The target is a putative pre-16S rRNA nuclease from the Parcubacteria group.

Target sequence: MNYLGIDYGEKRIGLAKGDDRLKIATPFKTIINGPGLLNELADIVKTEVVEKIIVGVPVSFDGRKNDFADKITEFAEDVEARTDIPVEVVNEIFSSKMAAENSQKIDESSAALILQTYLDRLY

Starting minibinder: NILDRIAIYFLEKFYELMAEGGDASELLEIARAQYEHFSGNSELSEPVLKAFEELIEILEKREKQ

In silico complex, binder last:
């Protein structure tokens, strides 16, 4: 099964690829969070033969709603509707939002860690 | 440094997969792709970058027997 990992950001989306046979994720690319995002993701899903999408969400304290987490949940629903690919939202181990400096390399690496953590749970 | 932490996590994963009998040729292909990604960023610390280079050398030797 081919997986796509996503680190959703307001400006940039980090992507990583992996599969359940080798169970190791790799940073893939960064795309812009803009009007064409869902169409670009649909193209990537077809090109890379993605069968499941994993989206990371920051852990919130006290179980209170996080406005950004709501945005991520809505994004995940939109992606599933557009691509017809199952999307699962998972808690992030370490939030890239707390980094002092973000870059395309960090976005892609964070997406790889998100996906890797999910793959590790599949054992 | 967040990139260091991520790269170290993957280094540990490669060594775990090698110990579990993972195919050296397949692991090497992925390790090279990750190395190219990490080495293109000046924010990764030199000790972590060298650890990745050592992993690749080990995989290369294992692939050749």
């Amino acid at each position: 099964m081919n997986y796509l990992g996503i680190d959703y950001g307001e400006k940039r989306i980090g992507l990583a690829k992996g599969d359940d046979r080798l169970k190791i994720a790799t940073p893939f690319k960064t795309i812009i969070n803009g009007p064409g995002l869902l169409n670009e993701l649909a193209d990537i899903v077809k090109t890379e033969v993605v069968e499941k999408i994993i989206v990371g969400v920051p852990v919130s304290f006290d179980g209170r709603k996080n406005d950004f987490a709501d945005k991520i949940t809505e994004f995940a629903e939109d992606v599933e509707a557009r691509t017809d690919i199952p999307v699962e939202v998972v808690n992030e181990i370490f939030s890239s939002k707390m980094a002092a400096e973000n870059s395309q390399k960090i976005d892609e690496s964070s997406a790889a860690l998100i996906l890797q953590t999910y793959l590790d749970r599949l054992y | 440094n967040i990139l260091d932490r991520i790269a170290i996590y993957f280094l540990e994963k490669f060594y775990e997969l090698m110990a579990e009998g993972g195919d050296a040729s397949e692991l090497l292909e992925i390790a090279r792709a990750q190395y190219e990604h990490f080495s293109g960023n000046s924010e990764l610390s030199e000790p972590v970058l060298k650890a990745f280079e050592e992993l690749i050398e080990i995989l290369e030797k294992r692939e050749k027997q």

All structures and binding effects here are computed, not measured.

Round 1 tries K13H/Q34Y/H37Q. The binder's Lys13 forms a salt bridge with target Asp120, Gln34 hydrogen-bonds to the backbone of target Ala25, and His37 to target Glu108 and Ser109. Introducing these changes lowers predicted affinity. No reliable binding mode emerges, perhaps because several polar anchors are disturbed together.

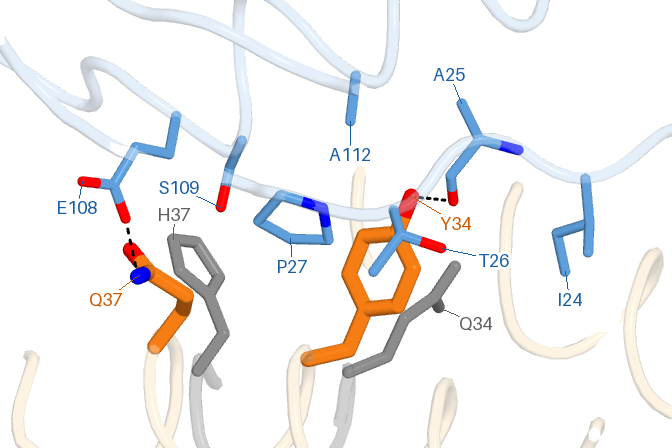
H37Q and Q34Y near target Ala25, Glu108 and Ser109, with old side chains gray, new ones orange and target residues blue. These views use one predicted model apiece and draw its polar contacts as dashes; the text follows the consensus of the predictions, so the two can differ.

Round 2 is I2W/L3S/F10I. Binder Ile2 and Leu3 rest on target Ile106, while Phe10 sits among target Ile24, Ala25, Ala112, Leu113 and Gln116. The set yields a far looser predicted binder. Its placement is uncertain, suggesting that helix 1 depends on this mostly hydrophobic fit.

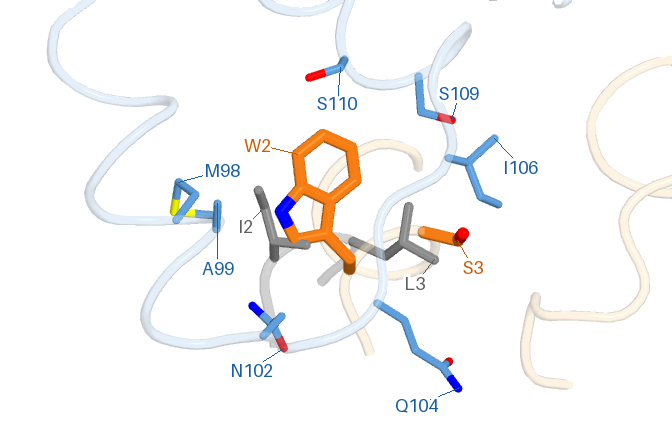
I2W and L3S near target Met98, Ile106 and Ser109.

In round 3, R5Q/E26K/A33V alters residues that respectively touch target Phe94, touch Leu22 and graze Thr26. Calculations indicate a roughly neutral effect on complex formation, so the start remains the working design. Binder Gln5 largely leaves target Phe94, while the other new side chains repeat the old contacts, apparently adding little.

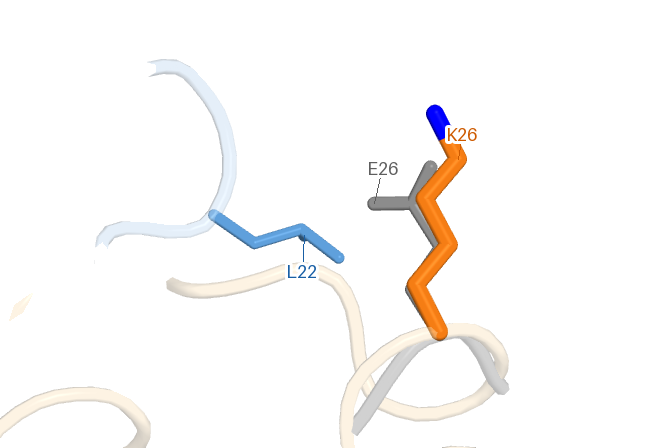
E26K beside target Leu22.

Round 4, F10Y/L17M/N41Q, changes binder Phe10 along with Leu17, which lies against target Ile24, and loop residue Asn41, against target Lys105. Introducing them sharply lowers predicted affinity. The complex is poorly defined; tyrosine's hydroxyl may be hard to accommodate in the largely nonpolar site.

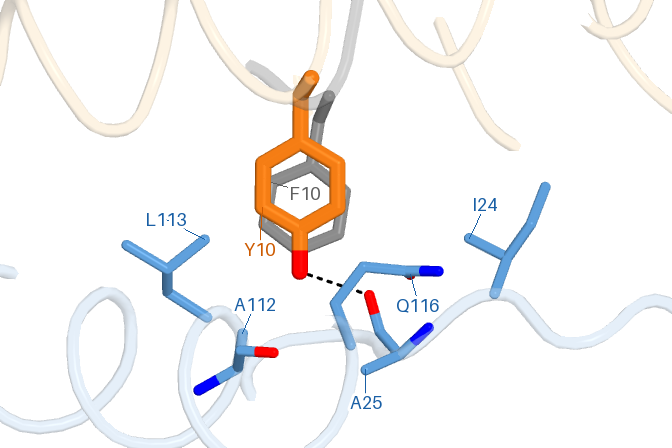
F10Y among target Ile24, Ala112 and Leu113.

Round 5, F10Y/Q34G/N41M, alters that same phenylalanine and the binder's contacts with target Ala25 and Lys105. It yields a much weaker modelled binder. No dependable arrangement appears, and beyond any cost of the tyrosine, glycine removes a hydrogen-bonding side chain and could destabilize helix 2.

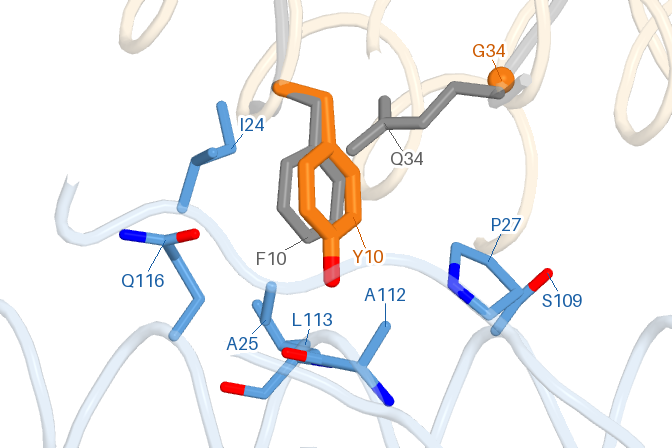
F10Y and Q34G near target Ile24, Ala25 and Leu113.

Round 6 applies Q34H/H37F to helix 2, where the old residues hydrogen-bond to target Ala25, Lys105, Glu108 and Ser109. The pair computes as about neutral for binding and is not kept. Binder His34 preserves the backbone bond and reaches target Thr26, while Phe37 lies against target Pro27, Lys105 and Glu108. Packing may offset the side-chain hydrogen bonds lost at position 37.

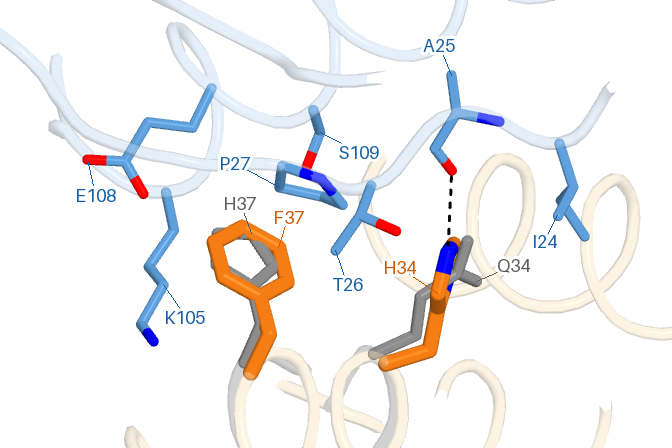
H37F and Q34H near target Ala25, Thr26, Pro27 and Glu108.

Round 7 tries Y9F/F10N. Next to binder Phe10, Tyr9 leans on target Leu113 and Gln116 and hydrogen-bonds to Asp120. Introducing the pair greatly reduces expected affinity. The binder finds no settled position, plausibly because it loses a bonding hydroxyl and puts an amide against hydrophobic surface.

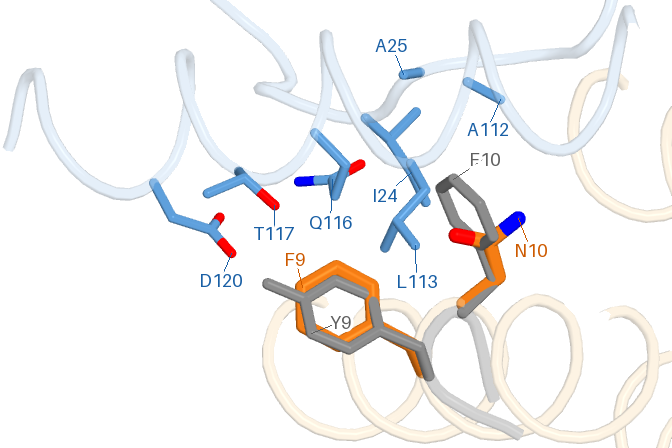
Y9F and F10N near target Leu113, Gln116 and Asp120.

Round 8, R5G/F10Q/H37F, replaces side chains facing target Phe94, the Ile24–Leu113 patch and Pro27. It yields a looser predicted binder, with no trustworthy geometry. Since H37F is tolerated in round 6, the glycine and polar glutamine in helix 1 are likelier causes.

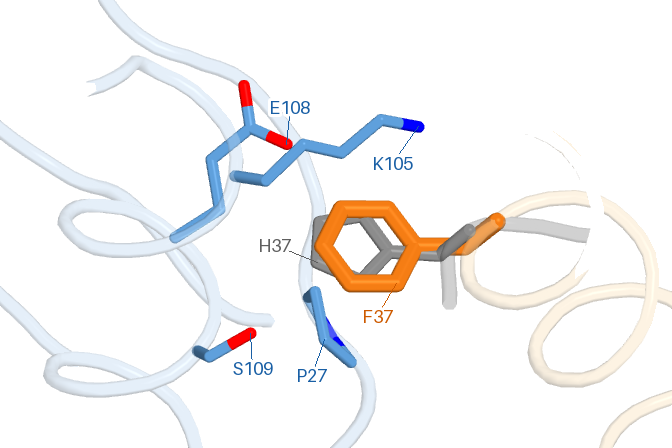
H37F near target Pro27, Lys105 and Glu108.

Round 9 is G22K/Q34H/N41K. Binder Gly22, in a loop, has no lasting contact, while Gln34 and Asn41 meet target Ala25 and Lys105. Calculations indicate that the set favors complex formation, and it becomes the working design. Binder Lys22 reaches target Leu22, His34 adds packing against target Thr26 and Pro27 to the backbone bond, and Lys41 pairs with target Glu108. Broader packing and complementary charge may both contribute.

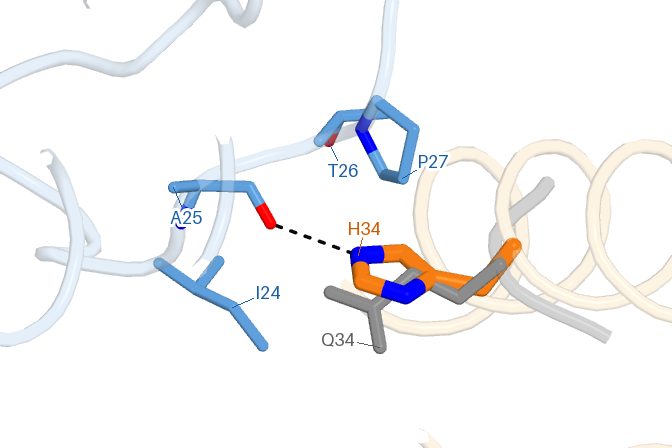
Q34H beside target Ala25, Thr26 and Pro27.

Round 10 tries R5G/F10K, with binder Arg5 now just brushing target Glu101 and Phe10 still in its patch. Introducing these changes cuts predicted affinity steeply. No clear docking results; burying lysine's charge is probably costly, and glycine may weaken the helix.

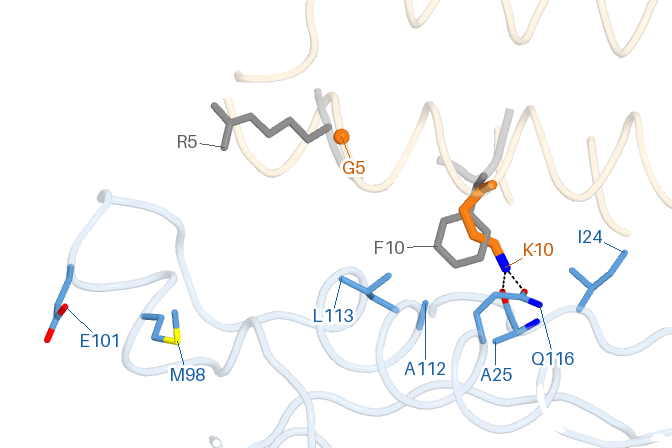
F10K and R5G near target Ile24, Glu101 and Leu113.

Round 11, L3R/F10Y/K22G, changes binder Phe10, Leu3, which grazes target Ser109, and Lys22, which touches target Leu22. It yields a far looser computed binder that cannot be placed reliably. Every set containing F10Y has fared similarly, which implicates the hydroxyl without isolating it.

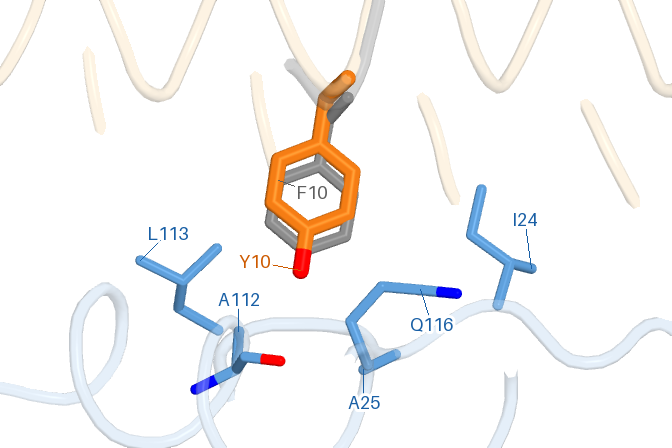
F10Y near target Ala25, Ala112 and Gln116.

Round 12 applies Y9D/L17M/E26D. Binder Tyr9 bonds to target Asp120, Leu17 covers target Ile24, and Glu26 pairs with target Arg21. Calculations indicate that this disfavors complex formation. Binder Met17 and Asp26 preserve those roles, but Asp9 only skims target Leu113. Losing the ring and bringing negative charge near target Asp120 is the likely problem.

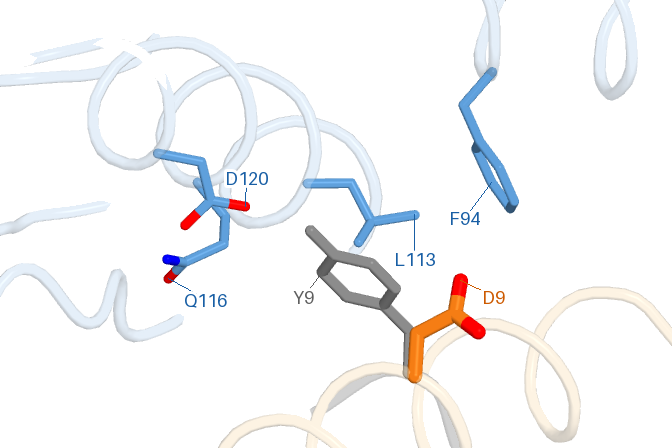
Y9D near target Leu113, Gln116 and Asp120.

Round 13, R5F/F10L, replaces the binder arginine that grazes target Glu101 and the phenylalanine between target Ile24 and Leu113. Introducing the pair raises predicted affinity, and both are carried forward. Binder Phe5 settles against target Phe94 and Leu113, Leu10 retains only target Gln116, and Tyr9 gains target Thr117. The new aromatic packing may outweigh the reduced contact at position 10, which stays hydrophobic.

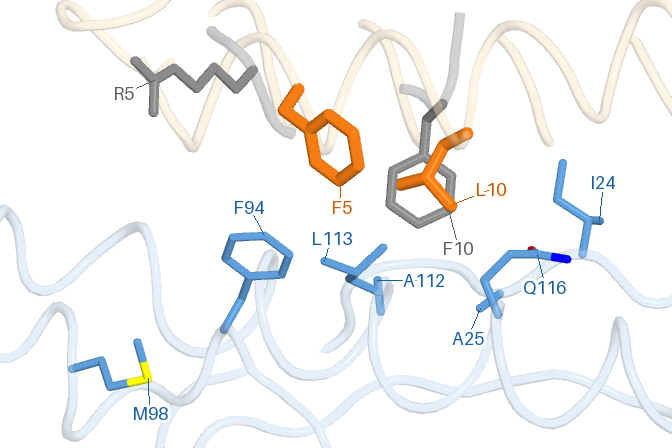
F10L and R5F near target Phe94, Leu113 and Gln116.

Round 14 is A33I/H37F/E57R. Binder Ala33 scarcely reaches target Thr26, His37 touches target Pro27 and Glu108 and bonds to Ser109, and binder Glu57, in helix 3, has no steady contact. The set yields a tighter predicted binder and becomes the working design. Binder Ile33 now presses on target Thr26, and Phe37 covers target Pro27, Glu108 and Ser109, so fuller nonpolar packing probably helps. Binder Arg57 gains no contact that would explain a contribution.

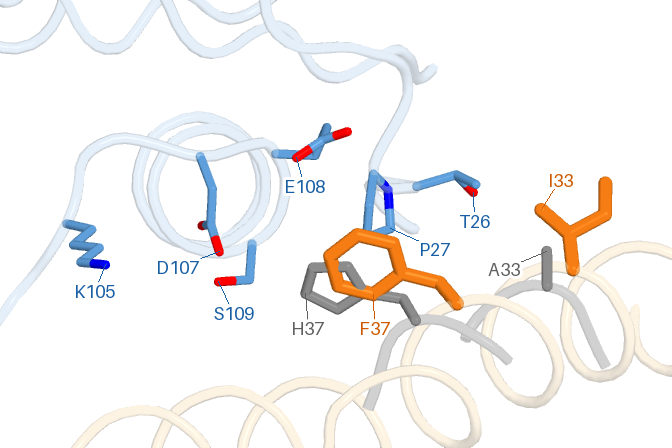
H37F and A33I near target Thr26, Pro27 and Ser109.

Round 15, I30L/S42P, changes binder Ile30, which lies on target Ile24, and Ser42, a loop residue without a steady partner. Calculations indicate little effect on complex formation, and the working design stands. Binder Leu30 lightly brushes target Leu22, Ile24 and Thr26 and the proline stays clear, suggesting some latitude for a similar aliphatic side chain.

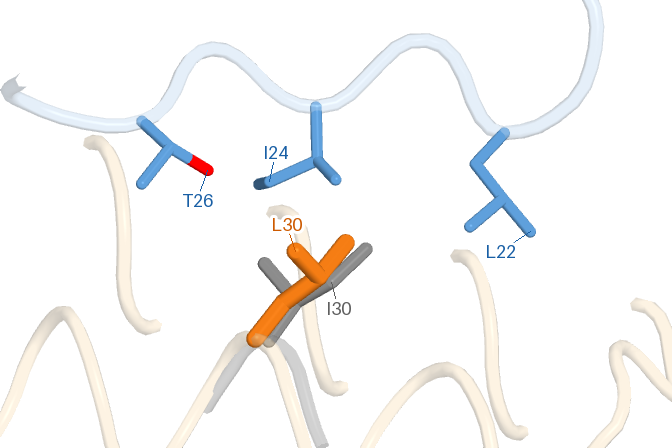
I30L near target Leu22, Ile24 and Thr26.

Round 16, F14I/L17I/I30Y, alters binder residues that all converge on target Ile24. Introducing them lowers modelled affinity. Binder Tyr30 gains a hydrogen bond to target Asp19 and wider packing, but Ile14 hardly reaches target Ile24 and His34 loses target Pro27. The new contacts seem not to repay the disturbed fit.

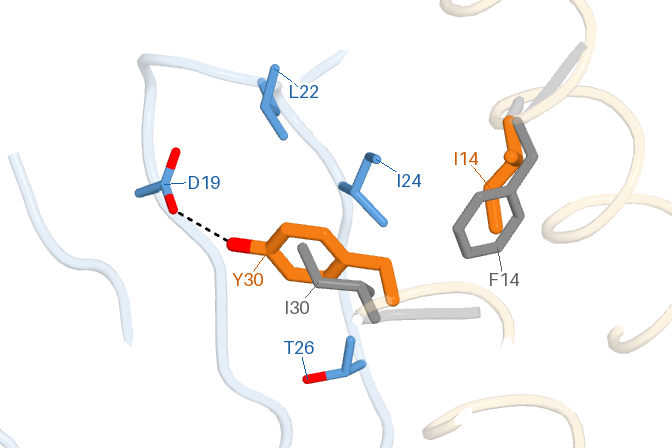
I30Y and F14I near target Asp19, Leu22 and Ile24.

Round 17 tries L3F/L10I/F37W. Binder Leu3 grazes target Ser109, Leu10 meets target Gln116, and Phe37 covers target Pro27, Glu108 and Ser109. The result is a much looser predicted binder. Local contacts persist and the tryptophan adds target Asp107, yet helix 1 loses contacts with target Phe94, Lys97 and Glu101. The larger ring or the β-branched isoleucine may shift the binder.

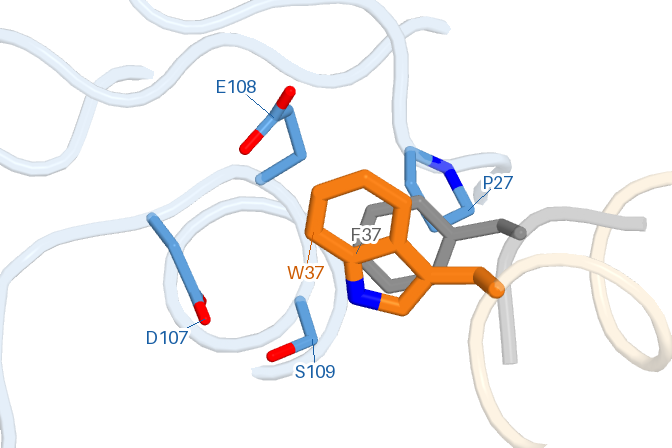
F37W near target Pro27, Asp107 and Glu108.

Round 18, N1E/Y9I/F37N, replaces binder Asn1, which skims target Glu101, and the rings facing target Leu113 and Pro27. Calculations indicate that it strongly disfavors complex formation. Binder Glu1 has no stable partner and Ile9 scarcely reaches target Leu113, though Asn37 keeps target Pro27 and bonds to Ser109. Losing both aromatic surfaces probably costs more than that bond returns.

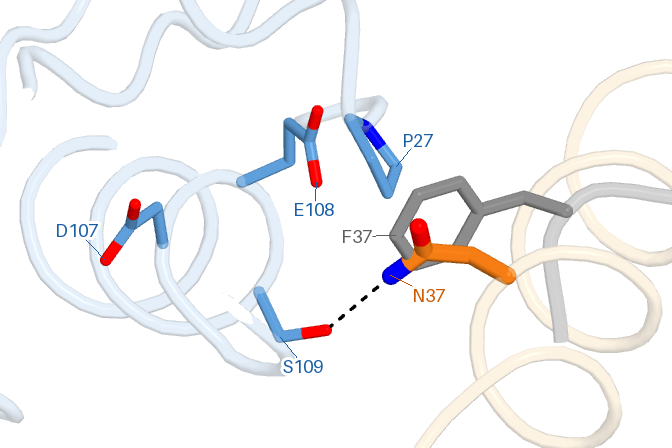
F37N near target Pro27, Glu108 and Ser109.

Round 19 is F5M/Y9I/E26L. Binder Phe5 and Tyr9 share target Phe94 and Leu113, the tyrosine also bonding to Asp120, while binder Glu26 pairs with target Arg21. Introducing these changes lowers predicted affinity. Binder Met5 makes no lasting contact, Ile9 keeps only target Leu113, and Leu26 gives up the salt bridge. Aliphatic replacements seem unable to reproduce the ring packing and polar pairing.

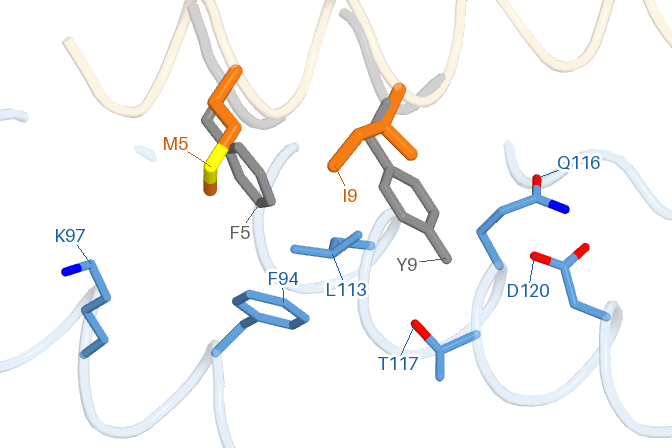
Y9I and F5M near target Phe94, Leu113 and Asp120.

The best design overall is that of round 14, which carries R5F/F10L/G22K/A33I/Q34H/H37F/N41K/E57R. It is predicted to bind far better than the start, with a confidently modelled interface.

Final sequence: NILDFIAIYLLEKFYELMAEGKDASELLEIARIHYEFFSGKSELSEPVLKAFEELIRILEKREKQ

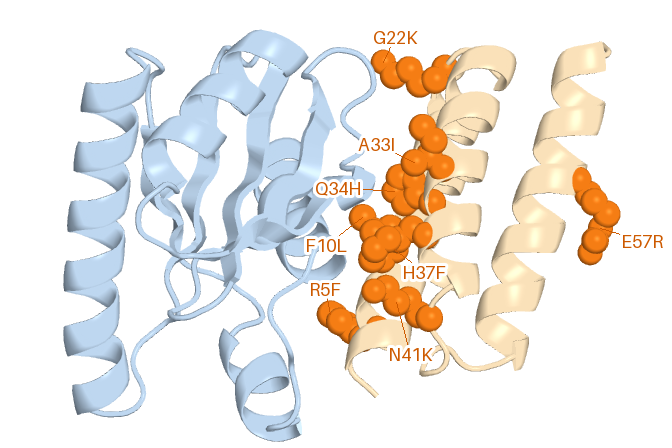
The final complex, with the target pale blue, the binder pale orange and side chains that differ from the start as orange spheres.

The predictions favor a binder whose first helix lays aromatic rings at positions 5 and 9 against target Phe94 and Leu113, with binder Tyr9 and Lys13 both engaging target Asp120. Isoleucines at positions 2 and 6 extend that face toward target Met98 and Ser109. Position 10 appears to need a hydrophobic side chain without β-branching, either phenylalanine or, alongside Phe5, leucine. Binder Phe14, Leu17 and Ile30 surround target Ile24, flanked by Lys22 on target Leu22 and an acid at position 26 for target Arg21. Further along helix 2, the favored set is Ile33 against target Thr26, His34 bonded to the backbone of target Ala25, and Phe37 over target Pro27.

The predictions argue against polar residues, tyrosine or isoleucine at binder position 10, removing Tyr9, glycine in the interface helices, and tryptophan or an amide at position 37. These preferences are inferences, since every change was tried in combination with others.